The target was a DUF4352 domain-containing protein from Parvularculaceae, with the sequence: MKKLLATALFAAAAAALTGCASSKKARAAREANPAPCPNILILNEASRFIEFDGEESADNIAYSGEMVDVTSTCRYYADEPIEAGITMDLAFGRGPKGEEDEKLFTYFVAVTRKDSEVIAKKEFQIPVKFSEDEPIQVEQVDIDKVEIPRAGENISGLNFEIIVGFSVTPKQAIFNRSGKSLKFPDLK

The starting design was a 63-residue minibinder: MPKSFFELLDEKREEIIEAAEKRHEEIEKENANKPNYITAPKNGPYKRDDKITKQILDGDFEE

This is the structural model for those sequences.
């Protein structure tokens, strides 16, 4: 009981301080260090998927996904990690072989040190519910806070990239890399 | 015959792109006067070096 009360008082005091606008705005301006954000990009091999049940044909599609668009903002504050927010626009489809009305799909957000290495990766799951009348479902995902650690306030987002995509299988990645997923089905 | 699965996807994709462009413009306007908020440049889809691609796709999925 007493610990919860003291914790609440701390939280309330901190919240009240962050609510005082005029002196906070002046301090925020002094401590802001705006710099370019990391580029955000959709990894080509992971930009879409088609799950087949059987041979690779339109009649055998179970599910599909496409990462259509991605938007990011970032925030700099003193020497703290770069804070990035990400919005993703996704389209999922249920084909003729898809038996489940609700399906769980997995996507990732990765951070790279430019041209060098992956320094972090997280996977996320999104449940999608299909209906007979709506085989294509559009979803928007917001990730409010991706923290990108940096050595100091002079290290900008130019040193990093944010890479997103679906958690595809090797076969799906090859299907995408070959350009086959863009041309499927072969003729319109 | 019925409209194909991919014709339906194409229609939704165009709707998504248009909505996303408007949202991006709104975010840029909201962030324009904030001292510590910036909108990231967007590029893609990207091909990456096979090493980085493999690290993203293979290393974290455990094959």
């Amino acid at each position: 009981m007493k610990k919860l009360l003291a914790t609440a008082l701390f939280a309330a005091a901190a919240a009240a301080l962050t609510g005082c606008a005029s002196s906070k705005k002046a301090r925020a301006a002094r401590e802001a260090n705006p710099a370019p954000c990391p580029n955000i990009l959709i990894l080509n091999e992971a930009s879409r998927f088609i799950e087949f049940d059987g041979e690779e044909s339109a009649d055998n599609i179970a599910y599909s996904g496409e990462m259509v668009d991605v938007t990011s903002t970032c925030r700099y504050y003193a020497d703290e990690p770069i804070e990035a927010g990400i919005t993703m626009d996704l389209a999922f489809g249920r084909g003729p072989k898809g038996e489940e009305d609700e399906k769980l799909f997995t996507y990732f957000v990765a951070v790279t040190r430019k041209d060098s290495e992956v320094i972090a990766k997280k996977e996320f799951q999104i449940p999608v519910k299909f209906s007979e009348d709506e085989p294509i479902q559009v979803e928007q995902v917001d990730i409010d806070k991706v923290e990108i650690p940096r050595a100091g306030e002079n290290i900008s987002g130019l040193n990093f990239e944010i890479i997103v995509g679906f958690s595809v299988t090797p076969k799906q990645a090859i299907f995408n890399r070959s350009g086959k997923s863009l041309k499927f089905p072969d003729l319109k | 015959m019925p409209k194909s699965f991919f014709e339906l996807l194409d229609e939704k994709r165009e709707e998504i792109i248009e909505a996303a462009e408007k949202r991006h413009e709104e975010i840029e306007k909201e962030n324009a006067n904030k001292p510590n908020y910036i909108t990231a440049p967007k590029n893609g889809p990207y091909k990456r070096d096979d090493k980085i691609t493999k690290q993203i796709l293979d290393g974290d999925f455990e094959e």

The site spanned several target strands and their adjoining loops. The binder's first helix lay across target V68, I136 and V138, a short strand paired with target S72 and C74, and the second helix rested on target L43, V118 and I163. All structures were computed, and every effect on binding was inferred from those models rather than measured.

In the first mutant, A40M/F61V, predicted binding was essentially unchanged. Binder A40 had packed against target C37 and made backbone hydrogen bonds with S72, whereas methionine only grazed target T71 and S72. Neither residue at binder position 61 held a steady contact. The starting design remained the current lead.

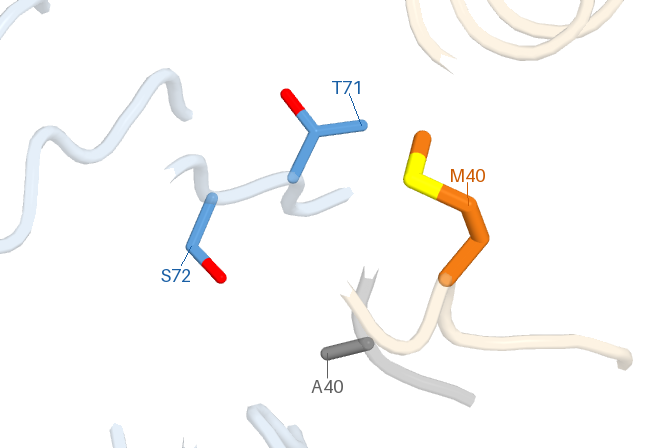
A40M near target T71 and S72, with the old side chain gray, the new one orange and target residues blue. These views use one predicted model apiece and draw its polar contacts as dashes; the text goes by what most predictions agree on, which may be fewer bonds.

With R23D/K47R/I52L, predicted binding was reduced. No reliable pose emerged, so only the original contacts offered clues. Binder R23 had formed a salt bridge with target D89, which an aspartate would probably repel. The other replacements were conservative, at a K47 that scarcely met the target and an I52 resting on target E117.

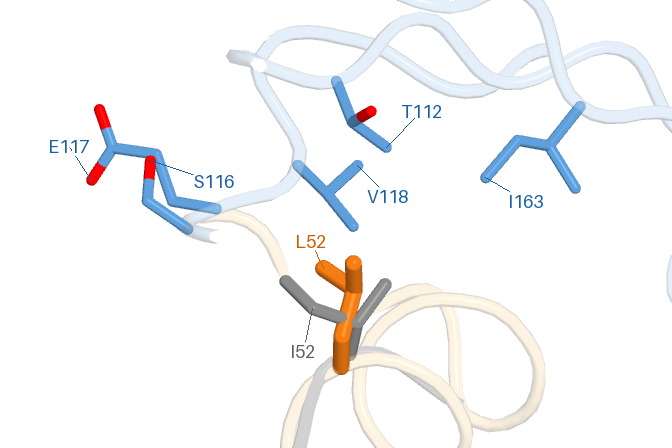
I52L with target S116, E117 and V118.

The modelled interface deteriorated sharply with R23E/N36R/D50Y, again leaving the pose uncertain. An acid once more replaced the partner of target D89, while tyrosine removed the charge that had paired binder D50 with target R177. Binder N36 had made a backbone hydrogen bond with target Y76. The shared charge reversal at position 23 was a plausible cause, though never tested alone.

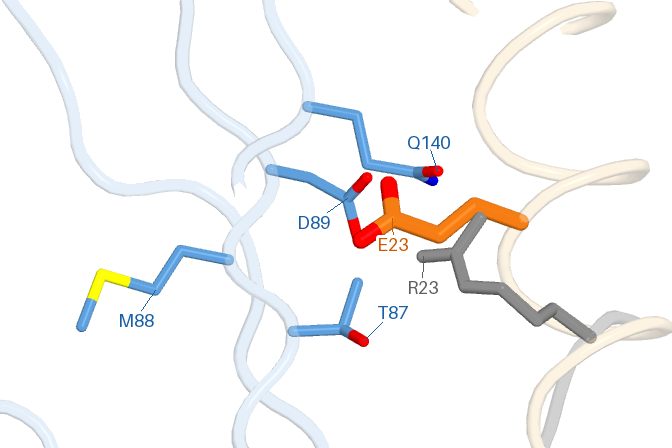
R23E, laid onto the earlier pose, near target D89 and Q140.

R13F/F61W also greatly reduced predicted binding, and the binder could not be placed with confidence. Binder R13 had packed on target E66 and V68 and formed a salt bridge with E66, which phenylalanine cannot do. Binder F61 had no consistent partner, although the added bulk of tryptophan may have contributed.

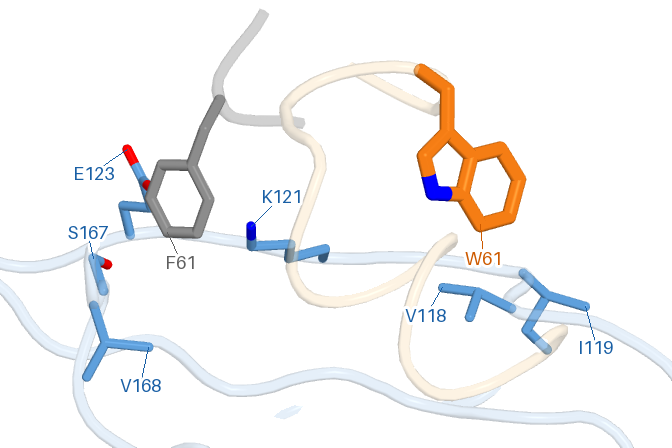
F61W, laid onto the earlier pose, near target V118, I119 and K121.

F5Y/K42A improved the modelled interface. Binder F5 had lain against target S64, G93, R94 and I136. Tyrosine kept a ring there, reached target I61 and G95, and added a hydrogen bond to S64, suggesting a site suited to an aromatic with a polar tip. At binder position 42, alanine gave up a salt bridge with target D69 but gained packing and backbone hydrogen bonding with V70, while binder H24 now hydrogen-bonded to D69. Both replacements entered the current lead.

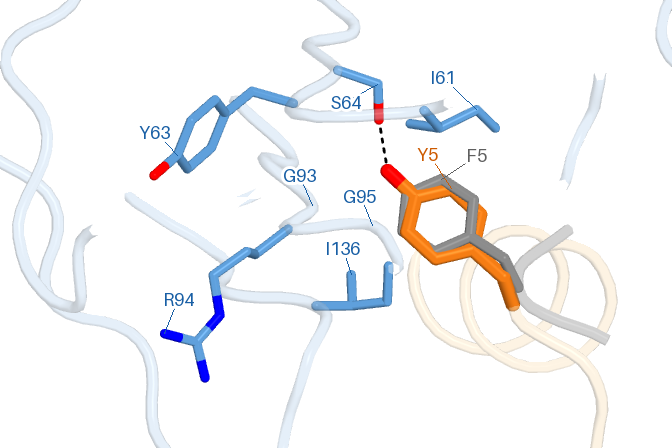
F5Y among target I61, S64, G93, R94 and I136.

Predicted binding fell with F6R/Q55Y. At binder position 6, arginine stayed on target F184 and P185 and bonded to the F184 backbone, but left I61. Binder Y55 still packed on target V118, without the hydrogen bond glutamine had made to its backbone. That lost bond may have mattered, as may looser packing at binder Y5 and Y46.

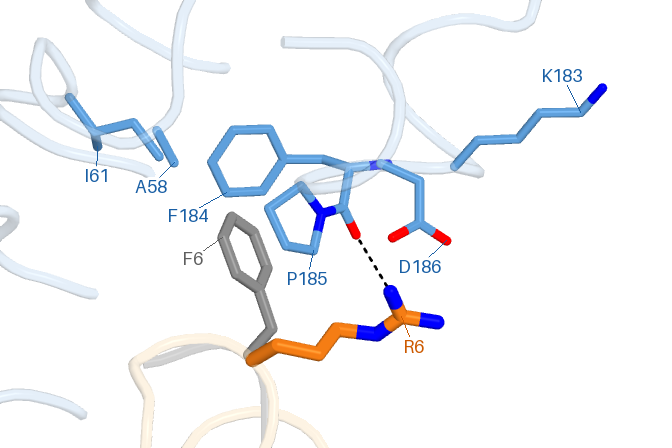
F6R beside target I61, F184 and P185.

The mutant R13Q/I17Q/N43E/G59F gave a poorer modelled interface. Binder Q13 preserved the packing on target E66 and V68 but not the salt bridge, and binder E43 found no steady partner. New contacts from binder Q17 to target V68 and from F59 to target P170 apparently did not compensate. As with R13F, the result was consistent with a need for positive charge opposite target E66.

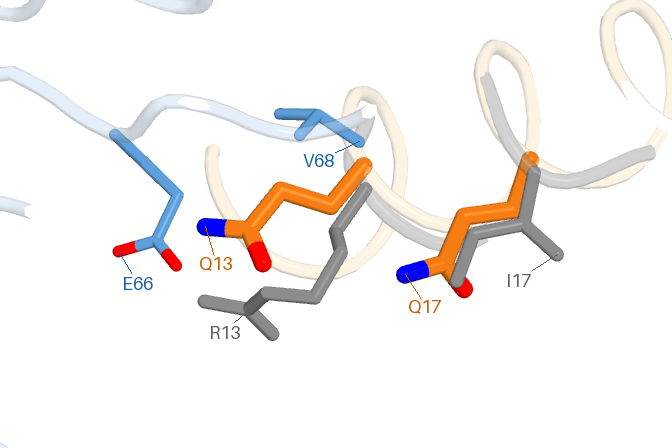
R13Q and I17Q facing target E66 and V68.

For Y5M/R13Q/I17V/I38V, predicted binding dropped steeply and no dependable pose was obtained. The mutant lacked both the hydroxyl that bonded to target S64 and the charge that paired with E66. It also shortened binder I38, which had packed on target P34, A35 and C37, and the peripheral I17. These losses could not be separated.

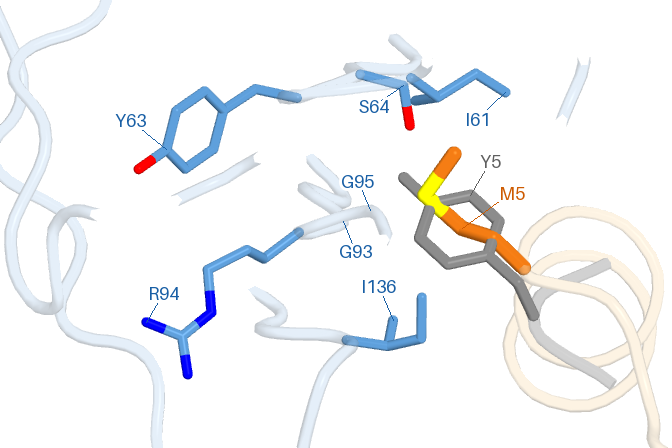
Y5M with target S64, G93, R94 and I136.

L9F/A40Q/P41K/Y46Q improved predicted binding. Binder L9 had packed only on target I136, but phenylalanine extended over G65, E66, A91 and F92 as well, probably filling a surface that leucine left uncovered. Binder Q40 retained the pairing with target S72 and added a hydrogen bond to the P38 backbone, and binder K41 formed a salt bridge with target D69. Binder Q46 lost tyrosine's packing on target L43 and I163 yet kept the backbone bonds to I42 and N44. The whole set passed into the current lead.

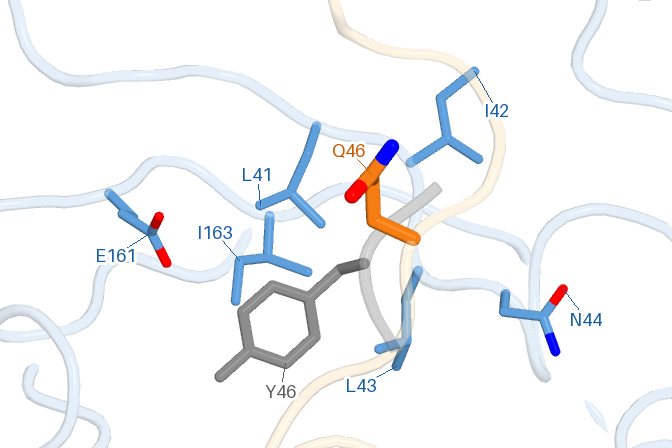
Y46Q alongside target L41, I42, L43 and N44.

The modelled interface improved again with F6E/N36D/E62K. Binder N36, which by then bonded to the backbone of target R30, became an aspartate forming salt bridges with both R27 and R30, a natural match for this basic patch. Binder E6 packed on target F184 and L187, and binder Y5 and F9 now reached F184 too, perhaps taking over from the departed ring. Binder K62 made only glancing contact, and the salt bridge from K41 disappeared. This mutant became the current lead.

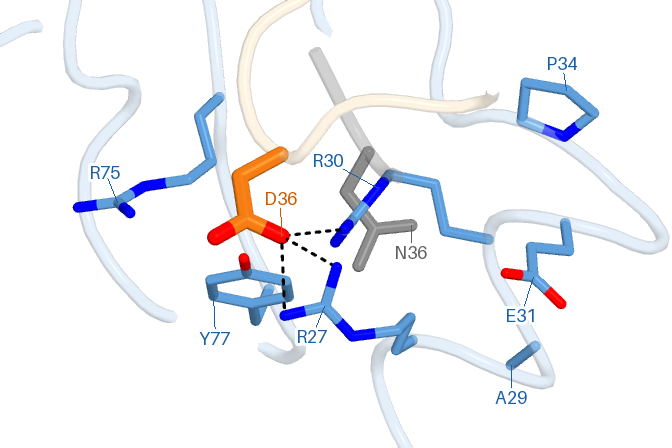
N36D near target R27, R30 and Y77.

Y5N/E6Q caused a large reduction in predicted binding. Binder Y5 had been extensively packed and hydrogen-bonded to target S64 and the G93 backbone, but the short asparagine merely brushed R94, P135 and I136. Binder Q6 shifted from target F184 and L187 to P185, and binder F9 and R13 also lost packing. Removal of the ring seemed the likelier cause, loosening the helix around it.

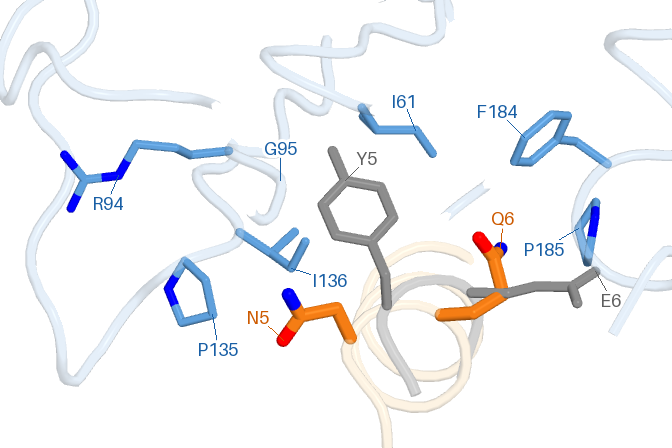
Y5N and E6Q near target R94, I136, F184 and P185.

With Y5M/F9W/T39S/Q40L, the modelled interface deteriorated. Binder M5 packed only on target I136 and made neither of tyrosine's hydrogen bonds. Binder W9, although larger than phenylalanine, lost target G65 and E66, suggesting that shape mattered more than size. In the binder strand, S39 largely withdrew from target T73, and L40 exchanged the hydrogen bond to target P38 for packing on C37.

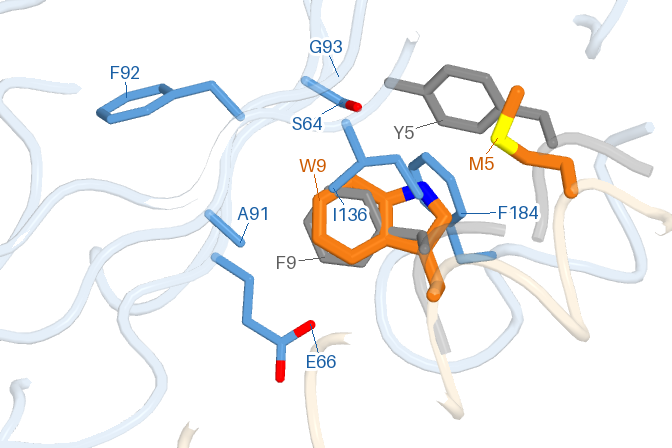
F9W and Y5M with target A91, F92, I136 and F184.

Predicted binding was much reduced by E6L/L8R/F9R/K34Q. Of the surface covered by binder F9, arginine retained only target I136, as might be expected of a flexible, charged chain in a largely nonpolar site. Binder L6 kept target F184 but not L187, and binder Q34 lost lysine's contact with target E31. Binder R8 gained a hydrogen bond to the backbone of target D133, evidently too little to offset these changes.

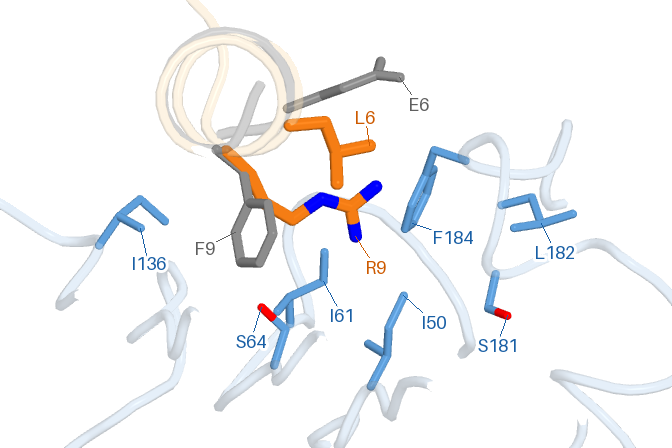
F9R and E6L near target I136 and F184.

Q40S/N43S/P45S/R48K weakened the modelled interface. Binder S40 still paired with target S72 but no longer reached P38 or I40. Binder N43 had hydrogen-bonded to target N39, I40 and I42, and serine kept none of these bonds. Binder S45 added a hydrogen bond to target N44, and K48 preserved the salt bridge with target E161, so the losses at positions 40 and 43 were the more probable explanation.

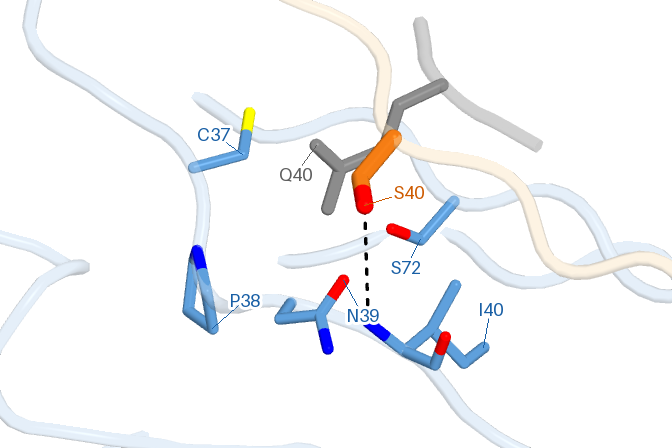
Q40S beside target P38, I40 and S72.

E6R/F9L/K41R/I52V likewise reduced predicted binding. Returning binder position 9 to leucine again confined it to target I136, and binder V52 moved from target E117 and V118 to S116. Binder R6 and R41 formed salt bridges with target D186 and D69, respectively, but these apparently could not replace the aromatic packing.

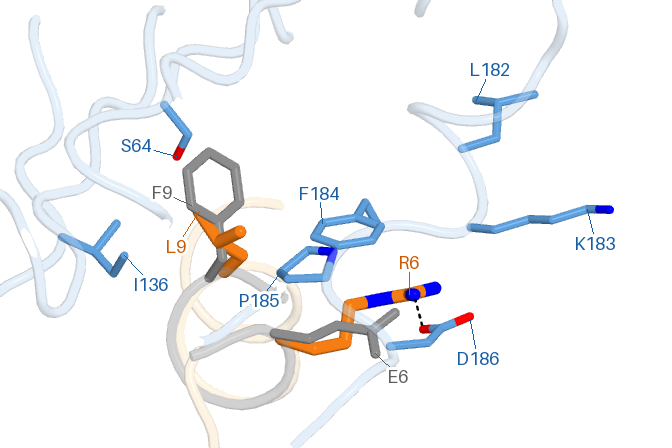
F9L and E6R near target I136, F184, P185 and D186.

The best design overall therefore carried F5Y/F6E/L9F/N36D/A40Q/P41K/K42A/Y46Q/E62K. Its interface was confidently modelled, and its predicted binding far exceeded that of the starting design. Its sequence was: MPKSYEELFDEKREEIIEAAEKRHEEIEKENANKPDYITQKANGPQKRDDKITKQILDGDFKE

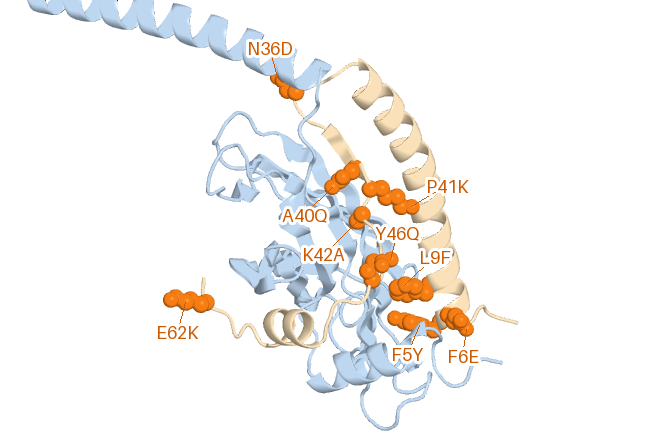
The final complex, with the target pale blue, the binder pale orange and side chains differing from the start shown as orange spheres.

Because replacements always came in groups, individual preferences remained inferences. The predictions favored two aromatics on the binder's first helix: tyrosine at position 5, bonding to target S64 and G93, and phenylalanine at 9, covering target A91, F92 and I136. They also favored complementary charges, with arginines at binder positions 13 and 23 facing target E66 and D89, and aspartate at 36 facing target R27 and R30. In the central segment, the preferred design combined backbone pairing along target V70, S72 and C74 with a small residue at binder position 42 and hydrogen-bonding amides at 40 and 43. Binder I56 and L57, never varied, supplied nonpolar packing on target F108, I163 and L43. The changes to avoid, on these predictions, were removing the ring at 5 or 9, enlarging 9 to tryptophan, neutralizing 13, making 23 acidic, and trading close packing for peripheral salt bridges.